The surface of the target that the binder covers is mostly helical. Nonpolar and aromatic side chains lie along it among asparagines, with acidic and lysine residues around them, and a short loop at the chain's C-terminal end completes the site. The target is coiled-coil-helix-coiled-coil-helix domain-containing protein 7 from an arthropod, and the binder is a nanobody. Every structure and every effect on binding described here was computed, and none was measured.

Target sequence: MSVTRESLRNSKELENNPCLKEQKLSFKCLDHNAYDAEKCEVFFQNYKNCKDFWSKVQKDRRRAGKTPLLPPLSERDAIKAEYMKTKPNQ
Starting nanobody sequence: DVQLVESGGGLVHPGGSLRLSCAASGRITSTYDMGWFRQAPGKDREFVAAILWKTGNTYYADSVQGRFTISRDNDKNSVYLQMNSLKPEDTAVYYCAATRGSGFFLTSDFKDYWGRGTQVTVSS

In silico complex, binder last:
């Protein structure tokens, strides 16, 4: 597998949208189900949960005086891993 | 702790079928959303199928809709993926995953448990 133009473009889009995969899954569900939103509710909730997670991360970073507010790609895996350690309902 | 163990992978010709199994060591198929993900060499792990614990509703990635069927057996604490009409692009390591709650992330992020994976190869 080689690095492709699509892979590089996706990396740049992901830099600005940490929920790109969740968004694409939601759109694919709508396309596949004739835009019947009830059939896609779980994908919409998945996308919303992703947005809420990163919004909270940005809020916490603003309080801490950190920049950029949206963490760079290189830091995101560590931030997600830390969330899993402290995830409620352990 | 919960352990997820996949089985049923193998080599199959295009157009063929395989049935993957995911056995859990704890009681989770009736309390966790279960899913199948796959990762081809050099690609990101991608969503394949999910079954929600509360409703039993199933969801599929566009690329497998109509060809793959996810199911569960709560008595055996197992989840299955029936894969029909297999294509070379289905070649990947397939992973079982479990996560709490409906509407949970249907990407590879935020899974409580992952299996170790089983290889599926579709080739002539």
């Amino acid at each position: 597998m080689s690095v492709t133009r699509e892979s590089l473009r996706n990396s740049k889009e992901l830099e600005n949208n940490p929920c790109l995969k969740e968004q694409k899954l939601s759109f694919k569900c709508l396309d596949h189900n004739a835009y019947d939103a009830e059939k896609c509710e779980v994908f919409f909730q998945n996308y919303k949960n992703c947005k809420d997670f990163w919004s909270k991360v940005q809020k916490d970073r603003r309080r801490a005086g950190k920049t950029p507010l949206l963490p760079p790609l290189s830091e995101r895996d560590a931030i997600k891993a830390e969330y899993m350690k402290t995830k409620p309902n352990q | 702790d919960v352990q997820l163990v996949e089985s049923g992978g193998g080599l199959v010709h295009p157009g063929g079928s395989l049935r993957l199994s995911c056995a859990a060591s704890g009681r989770i198929t009736s309390t966790y959303d279960m899913g199948w993900f796959r990762q081809a060499p050099g690609k990101d792990r991608e969503f394949v199928a999910a079954i929600l614990w509360k409703t039993g509703n199933t969801y599929y990635a566009d690329s497998v809709q109509g060809r793959f069927t996810i199911s569960r057996d709560n008595d055996k604490n197992s989840v299955y993926l029936q894969m029909n009409s297999l294509k070379p692009e289905d070649t990947a390591v397939y992973y079982c995953a479990a996560t709490r709650g409906s509407g949970f992330f249907l990407t590879s992020d935020f899974k409580d448990y992952w299996g170790r994976g089983t290889q599926v190869t579709v080739s002539s």

Residues were numbered sequentially along each chain, not by an antibody scheme. In the starting model, the binder's third complementarity-determining region (CDR3) supplied most of the interface. Its Leu106 sat against target Val42, Phe43 and Asn46, and its Phe110 against Phe53, Lys80, Tyr83 and Met84. Asp109 and Asp112 formed salt bridges with target Lys80 and Lys87. From CDR2, Leu52 and Tyr59 added contacts with Val42.

## Aspartate 112 to glycine

The first design replaced an acidic residue near the end of CDR3, where Asp112 formed a salt bridge with target Lys87. In the aspartate 112 to glycine variant, the interaction with the target was predicted to be weakened, and the starting sequence remained the working design. The model was too uncertain for new contacts to be read. Glycine has no charge to offer a lysine, which probably accounts for the loss.

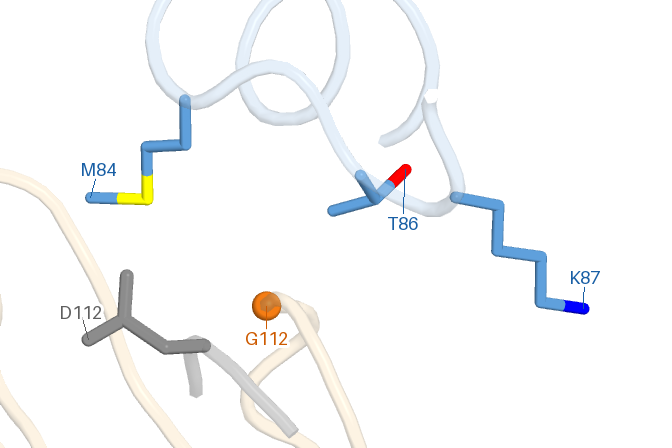
Close-up of aspartate 112 to glycine, with the old side chain in gray, the new residue in orange and target residues Met84, Thr86 and Lys87 in blue. In every panel, a dashed line is a polar contact in that particular model; the text goes by what most predictions agree on, which may be fewer bonds.

## Phenylalanine 105 to tyrosine with aspartate 109 to glycine

This design carried two CDR3 substitutions. Phe105 made only marginal contact with target Asn46, whereas Asp109 formed a salt bridge with Lys80 while lying near the like-charged Glu22. Predicted affinity for the pair: down. The working design was unchanged. No reliable contacts emerged for either new residue. Losing the negative charge opposite Lys80 may have contributed, but the two effects could not be separated.

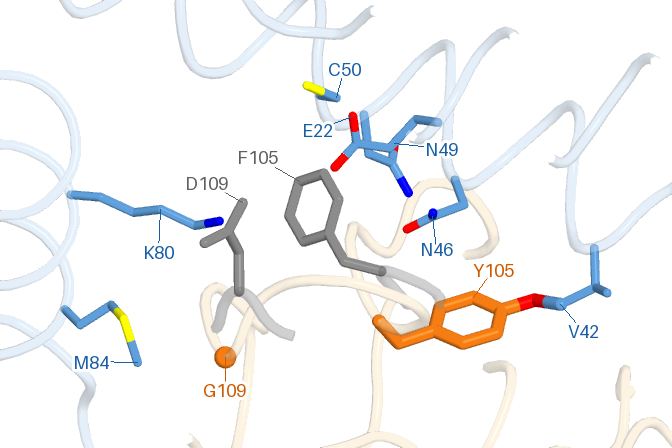
Close-up of phenylalanine 105 to tyrosine and aspartate 109 to glycine, with target residues Glu22, Val42, Asn46, Asn49, Cys50, Lys80 and Met84.

## Phenylalanine 105 to isoleucine with leucine 106 to tyrosine

Here Phe105, still a marginal contact of Asn46, was changed together with its neighbor Leu106, which packed against target Val42, Phe43 and Asn46. The binder's grip on the target was predicted to be loosened by the two substitutions, and neither was kept. The new side chains could not be placed with confidence. Tyrosine is bulkier and more polar than leucine, so it may have suited this largely nonpolar contact poorly, although the change at 105 could also have mattered.

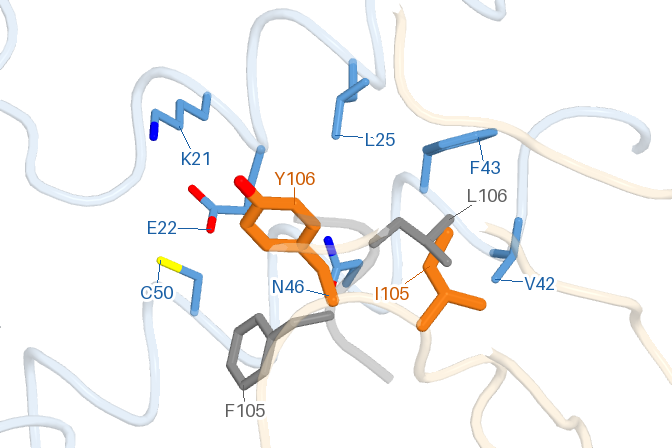
Close-up of phenylalanine 105 to isoleucine and leucine 106 to tyrosine, with target residues Lys21, Glu22, Leu25, Val42, Phe43, Asn46 and Cys50.

## Threonine 107 to tyrosine

Thr107, in the middle of CDR3, hydrogen-bonded to target Glu22 and packed against it. In the threonine 107 to tyrosine variant, the interaction with the target was predicted to be weakened, and threonine was retained. The model gave no dependable view of the tyrosine's surroundings. Its much larger side chain may not have been accommodated where threonine had fitted.

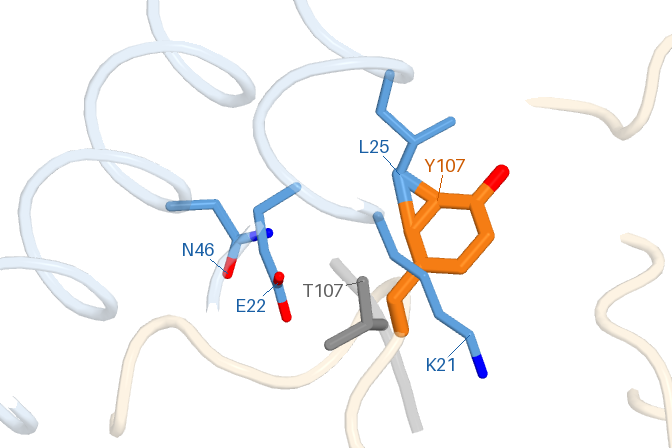
Close-up of threonine 107 to tyrosine, with target residues Lys21, Glu22, Leu25 and Asn46.

## Tyrosine 59 to glycine

This substitution lay in CDR2, where Tyr59 packed against target Val42 and Phe43. Predicted affinity for tyrosine 59 to glycine: up. Gly59 was carried forward into the working design.

Gly59 kept only a slight contact with Val42, but the whole binder shifted. Its Phe104 now packed against target Phe53, while Thr107 lost its packing on Glu22 and Asp109 moved out of that residue's range. Removing a bulky side chain may have allowed the shift, though the contacts alone do not establish why it was favorable.

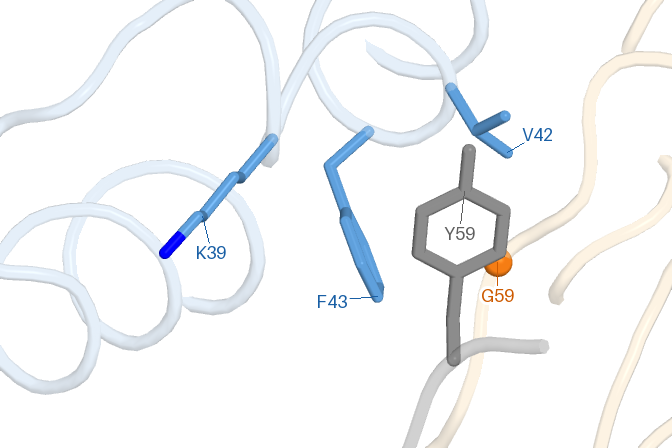
Close-up of tyrosine 59 to glycine, with target residues Lys39, Val42 and Phe43.

## Glycine 103 to glutamate

In CDR3, Gly103 met the target through a backbone hydrogen bond to Asn49. The binder was then altered by glycine 103 to glutamate, and its grip on the target was predicted to be tightened. Glu103 joined Gly59 in the working design.

The backbone hydrogen bond remained, and the new side chain formed a salt bridge with target Lys87 and packed against it. Phe104 also gained contacts with Asn46, Lys80 and Met84, although Phe105 lost its packing on Val42 and Asp109 its salt bridge with Lys80. The likeliest reason for the gain is the pairing of a new negative charge with a lysine.

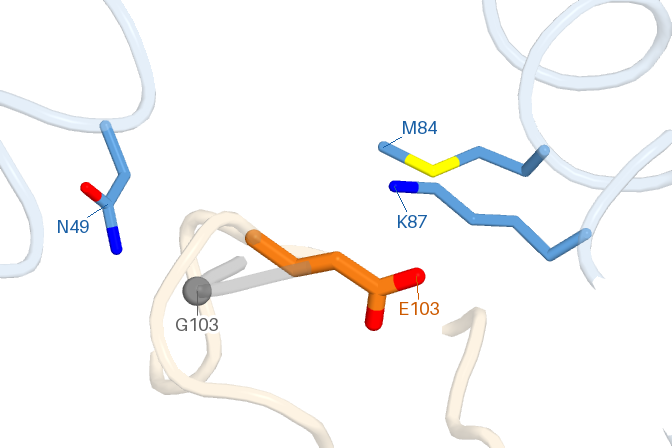
Close-up of glycine 103 to glutamate, with target residues Asn49, Met84 and Lys87.

## Serine 102 to alanine with leucine 106 to isoleucine

Ser102 lay at the edge of target Asn49. Leu106 packed against Val42, Phe43 and Asn46 and made a backbone hydrogen bond to Asn46. In the variant carrying both substitutions, the interaction with the target was predicted to be preserved, and the working design stood. Every listed contact of the two residues persisted. Leucine and isoleucine are similar in size and both nonpolar, which fits the small effect.

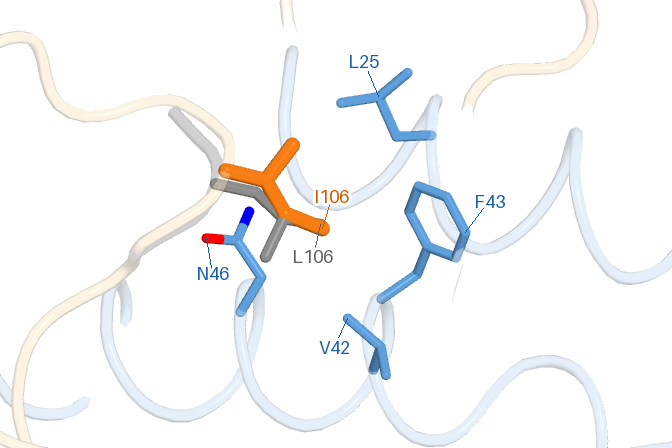
Close-up of leucine 106 to isoleucine, with target residues Leu25, Val42, Phe43 and Asn46.

## Tyrosine 113 to histidine

Tyr113, at the end of CDR3, had no steady contact with the target. Predicted affinity for tyrosine 113 to histidine: down. The tyrosine stayed.

His113 made no steady contact either. The differences lay elsewhere: Glu103 lost its backbone hydrogen bond to target Asn49, and Phe104 its packing on Asn46 and Asn49, while Phe105 gained contacts with Asn49 and Met84. Nothing at position 113 itself explains the result.

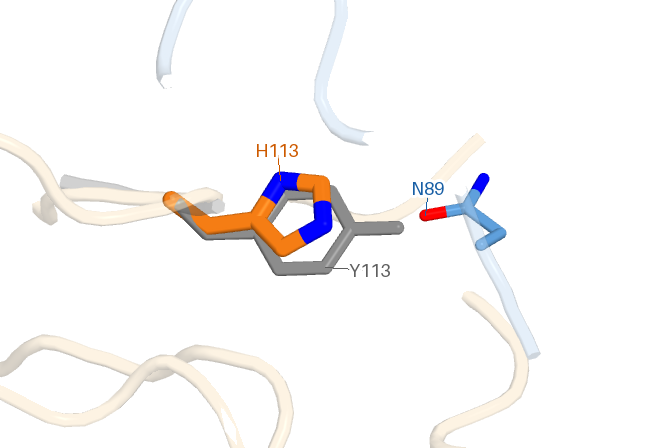
Close-up of tyrosine 113 to histidine, with target residue Asn89.

## Serine 102 to asparagine with phenylalanine 105 to glutamine

Two CDR3 residues changed together. Ser102 touched target Asn49 only lightly, and Phe105 made a backbone hydrogen bond to Asn46. With both substitutions in place, the binder's grip on the target was predicted to be tightened. Asn102 and Gln105 were added to Gly59 and Glu103 in the working design.

Asn102 still made only slight contact with Asn49, while Gln105 packed against Asn49 and Cys50. Glu103 exchanged its backbone hydrogen bond to Asn49 for a hydrogen bond to Tyr83, and Phe104 gained a backbone hydrogen bond to Asn49 and packing on Val42. Contacts from Phe47 to Phe43 and from Asp62 to His32 disappeared. The polar glutamine may have suited the neighborhood of Asn49, but the pair was not separated, so the gain belongs to both.

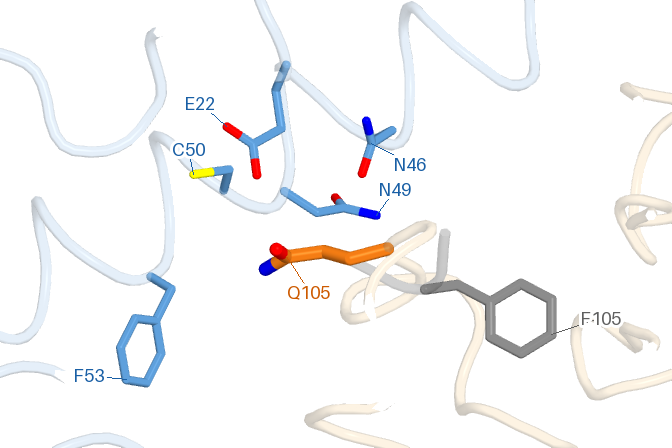
Close-up of phenylalanine 105 to glutamine, with target residues Glu22, Asn46, Asn49, Cys50 and Phe53.

## Tyrosine 113 to histidine in the updated background

The same substitution was modelled again in the new working design, where Tyr113 grazed target Gln90. In this tyrosine 113 to histidine variant, the interaction with the target was predicted to be preserved, and tyrosine was kept. His113 lost the slight contact, which was probably too small to matter. Why the substitution had fared worse in the earlier background remains unexplained.

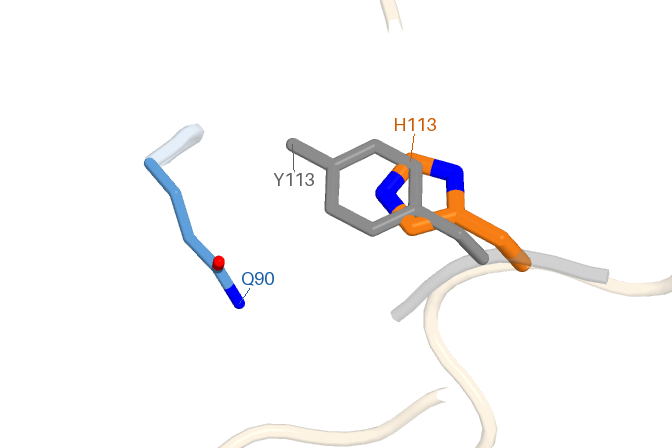
Close-up of tyrosine 113 to histidine in the updated background, with target residue Gln90.

## Aspartate 112 to tyrosine

Asp112 still held its salt bridge with target Lys87. Predicted affinity for aspartate 112 to tyrosine: down. The working design was not altered.

Tyr112 made a backbone hydrogen bond to Asn89 instead. Arg100 lost its hydrogen bond to the backbone of Pro88, and Glu103 its hydrogen bond to Tyr83. Contacts gained by Phe47 and Asn102 did not offset this in the prediction. As with glycine, the loss of negative charge beside Lys87 is the probable cause.

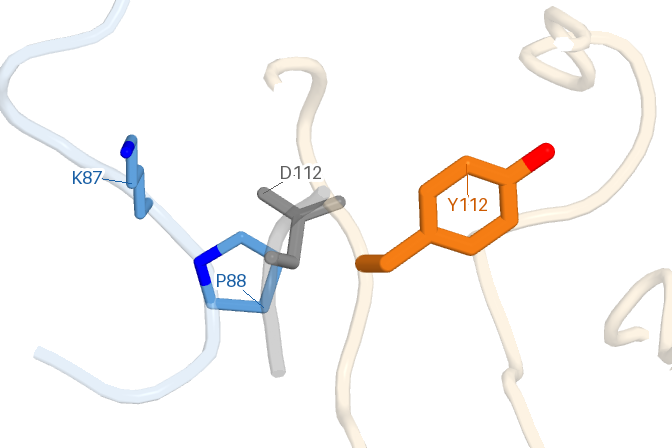
Close-up of aspartate 112 to tyrosine, with target residues Lys87 and Pro88.

## Phenylalanine 110 to methionine

Phe110 packed against target Phe53, Lys80, Tyr83 and Met84. The binder was altered by phenylalanine 110 to methionine, and its grip on the target was predicted to be loosened, so phenylalanine stayed. Met110 touched the same four residues, but Asp109 lost its salt bridge with Lys80 and Phe104 its packing on Val42. Methionine is nonpolar but not aromatic, and the missing ring may have mattered in a pocket containing Phe53 and Tyr83.

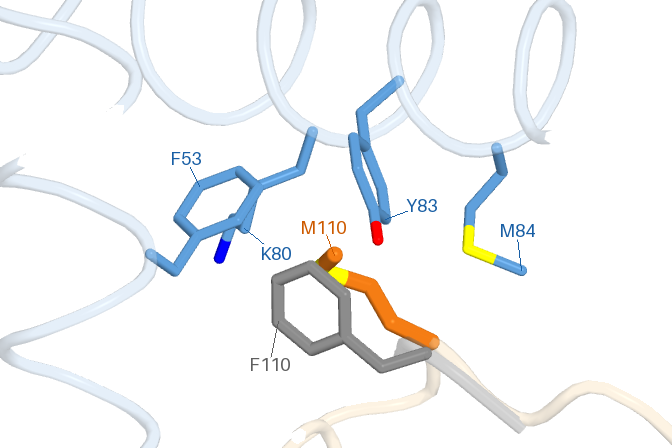
Close-up of phenylalanine 110 to methionine, with target residues Phe53, Lys80, Tyr83 and Met84.

## Lysine 111 to isoleucine

Lys111 came only slightly into contact with target Met84. In the lysine 111 to isoleucine variant, the interaction with the target was predicted to be preserved, and lysine remained. Ile111 touched Met84 just as lightly. Asn102 gained a backbone hydrogen bond to Asn49 while Glu103 lost its hydrogen bond to Tyr83. With so little contact at position 111, its charge probably contributed little.

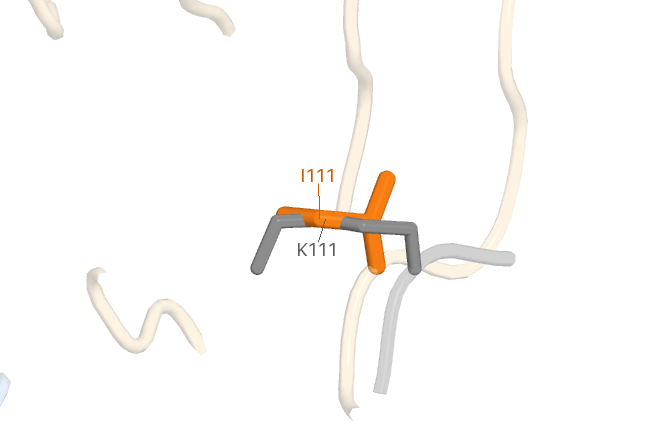
Close-up of lysine 111 to isoleucine, where no target residue lies close enough to be drawn.

## Aspartate 112 to tyrosine with tyrosine 113 to histidine

This design combined two substitutions already modelled singly. Asp112 held the salt bridge with target Lys87, and Tyr113 grazed Gln90. Predicted affinity for the pair: down. Neither was adopted. Neither new residue made steady contact, and Arg100 and Glu103 again lost their hydrogen bonds to Pro88 and Tyr83. Since histidine 113 alone had been neutral in this background, the loss of the charge at 112 is the likelier cause.

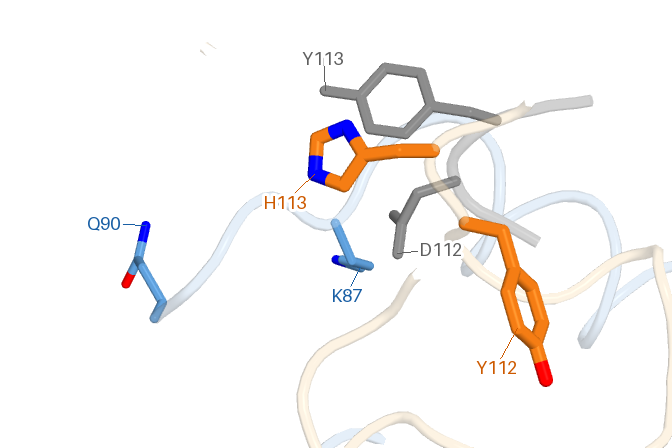
Close-up of aspartate 112 to tyrosine and tyrosine 113 to histidine, with target residues Lys87 and Gln90.

## Aspartate 112 to glutamate

This substitution kept the negative charge of Asp112, the salt-bridge partner of target Lys87, on a longer side chain. The binder's grip on the target was nevertheless predicted to be loosened by aspartate 112 to glutamate, and aspartate was retained. Glu112 still packed against Lys87 but no longer formed the salt bridge. The extra length probably suited the site less well, so charge alone did not suffice.

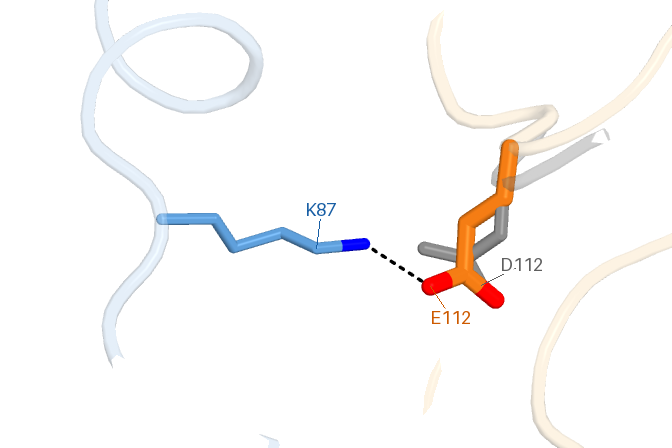
Close-up of aspartate 112 to glutamate, with target residue Lys87.

## Threonine 55 to serine with tyrosine 113 to histidine

In CDR2, Thr55 hydrogen-bonded to target Glu41 and packed against it, and in CDR3 Tyr113 grazed Gln90. In the variant with both substitutions, the interaction with the target was predicted to be preserved, and the working design was left as it was. Ser55 kept the hydrogen bond but not the packing, and His113 made no steady contact. Serine retains threonine's hydroxyl group, which probably explains the small effect.

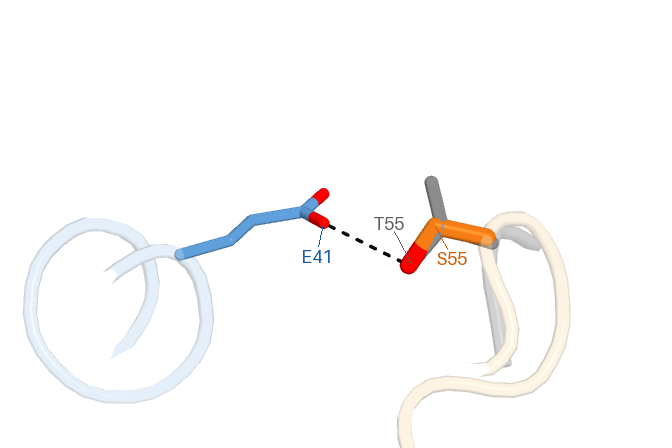
Close-up of threonine 55 to serine, with target residue Glu41.

## Arginine 100 to glycine with glutamine 105 to asparagine

Arg100 packed against target Lys87 despite their like charges and hydrogen-bonded to the backbone of Pro88. Gln105 packed against Asn49 and Cys50. Predicted affinity for the pair: far down. Both original residues stayed.

Gly100 retained only a slight contact with Gln90, and Asn105 only slight ones with Glu22 and Asn46. Glu103 also lost its hydrogen bond to Tyr83, and Phe110 its packing there. Both new side chains are smaller, which may explain the lost contacts, but the shares of the two substitutions cannot be divided.

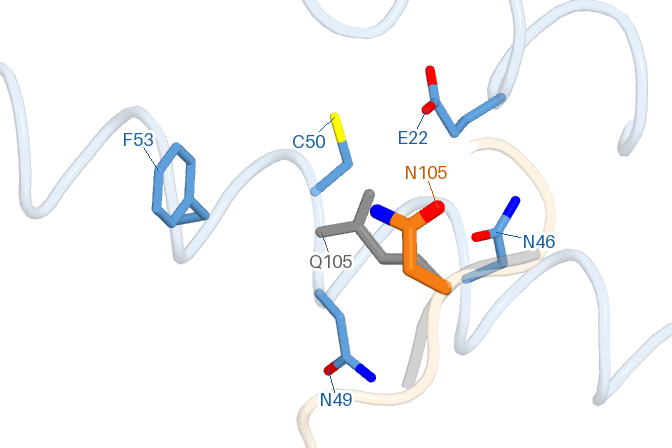
Close-up of glutamine 105 to asparagine, with target residues Glu22, Asn46, Asn49, Cys50 and Phe53.

## The final design

The best design overall carried glycine 59, asparagine 102, glutamate 103 and glutamine 105. Its predicted affinity was far better than that of the starting nanobody, though its modelled interface was only moderately confident.

Final nanobody sequence: DVQLVESGGGLVHPGGSLRLSCAASGRITSTYDMGWFRQAPGKDREFVAAILWKTGNTGYADSVQGRFTISRDNDKNSVYLQMNSLKPEDTAVYYCAATRGNEFQLTSDFKDYWGRGTQVTVSS

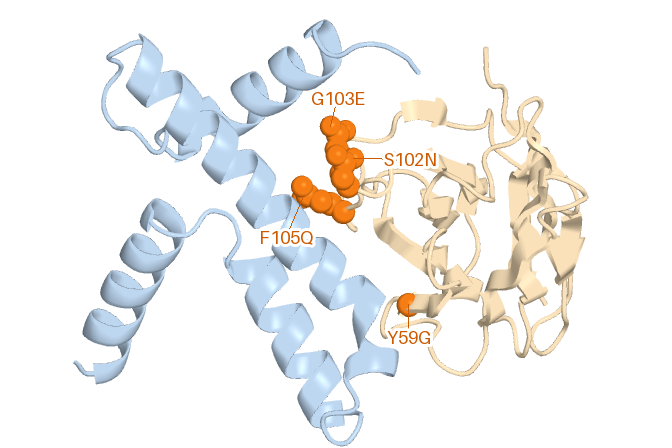
The whole final complex, with the target in pale blue, the binder in pale orange and the side chains that differ from the start shown as orange spheres.

## What the target favored in a binder

The predictions favored acidic side chains facing the target's lysines. Position 112 was the most exacting: aspartate paired with Lys87, and glycine, tyrosine and glutamate all fared worse. Glutamate at 103 added a second partner for Lys87. Aspartate at 109 faced Lys80, but its removal was modelled only alongside another substitution.

The nonpolar part of the surface favored phenylalanine at 110 over methionine. At 106, leucine and isoleucine appeared interchangeable, while tyrosine was doubtful, having been modelled only with a change at 105. Glutamine at 105 looked suitable beside Asn49 and Cys50, although it arrived with asparagine 102. Arginine at 100 was best kept, with the caution that its loss was modelled only together with the shortening of residue 105.

In CDR2, glycine was favored over tyrosine at 59, and a hydroxyl-bearing residue at 55 could serve Glu41. Bulk at 107 was best avoided. Positions 111 and 113 offered little in the final background, so the predictions favored directing changes elsewhere.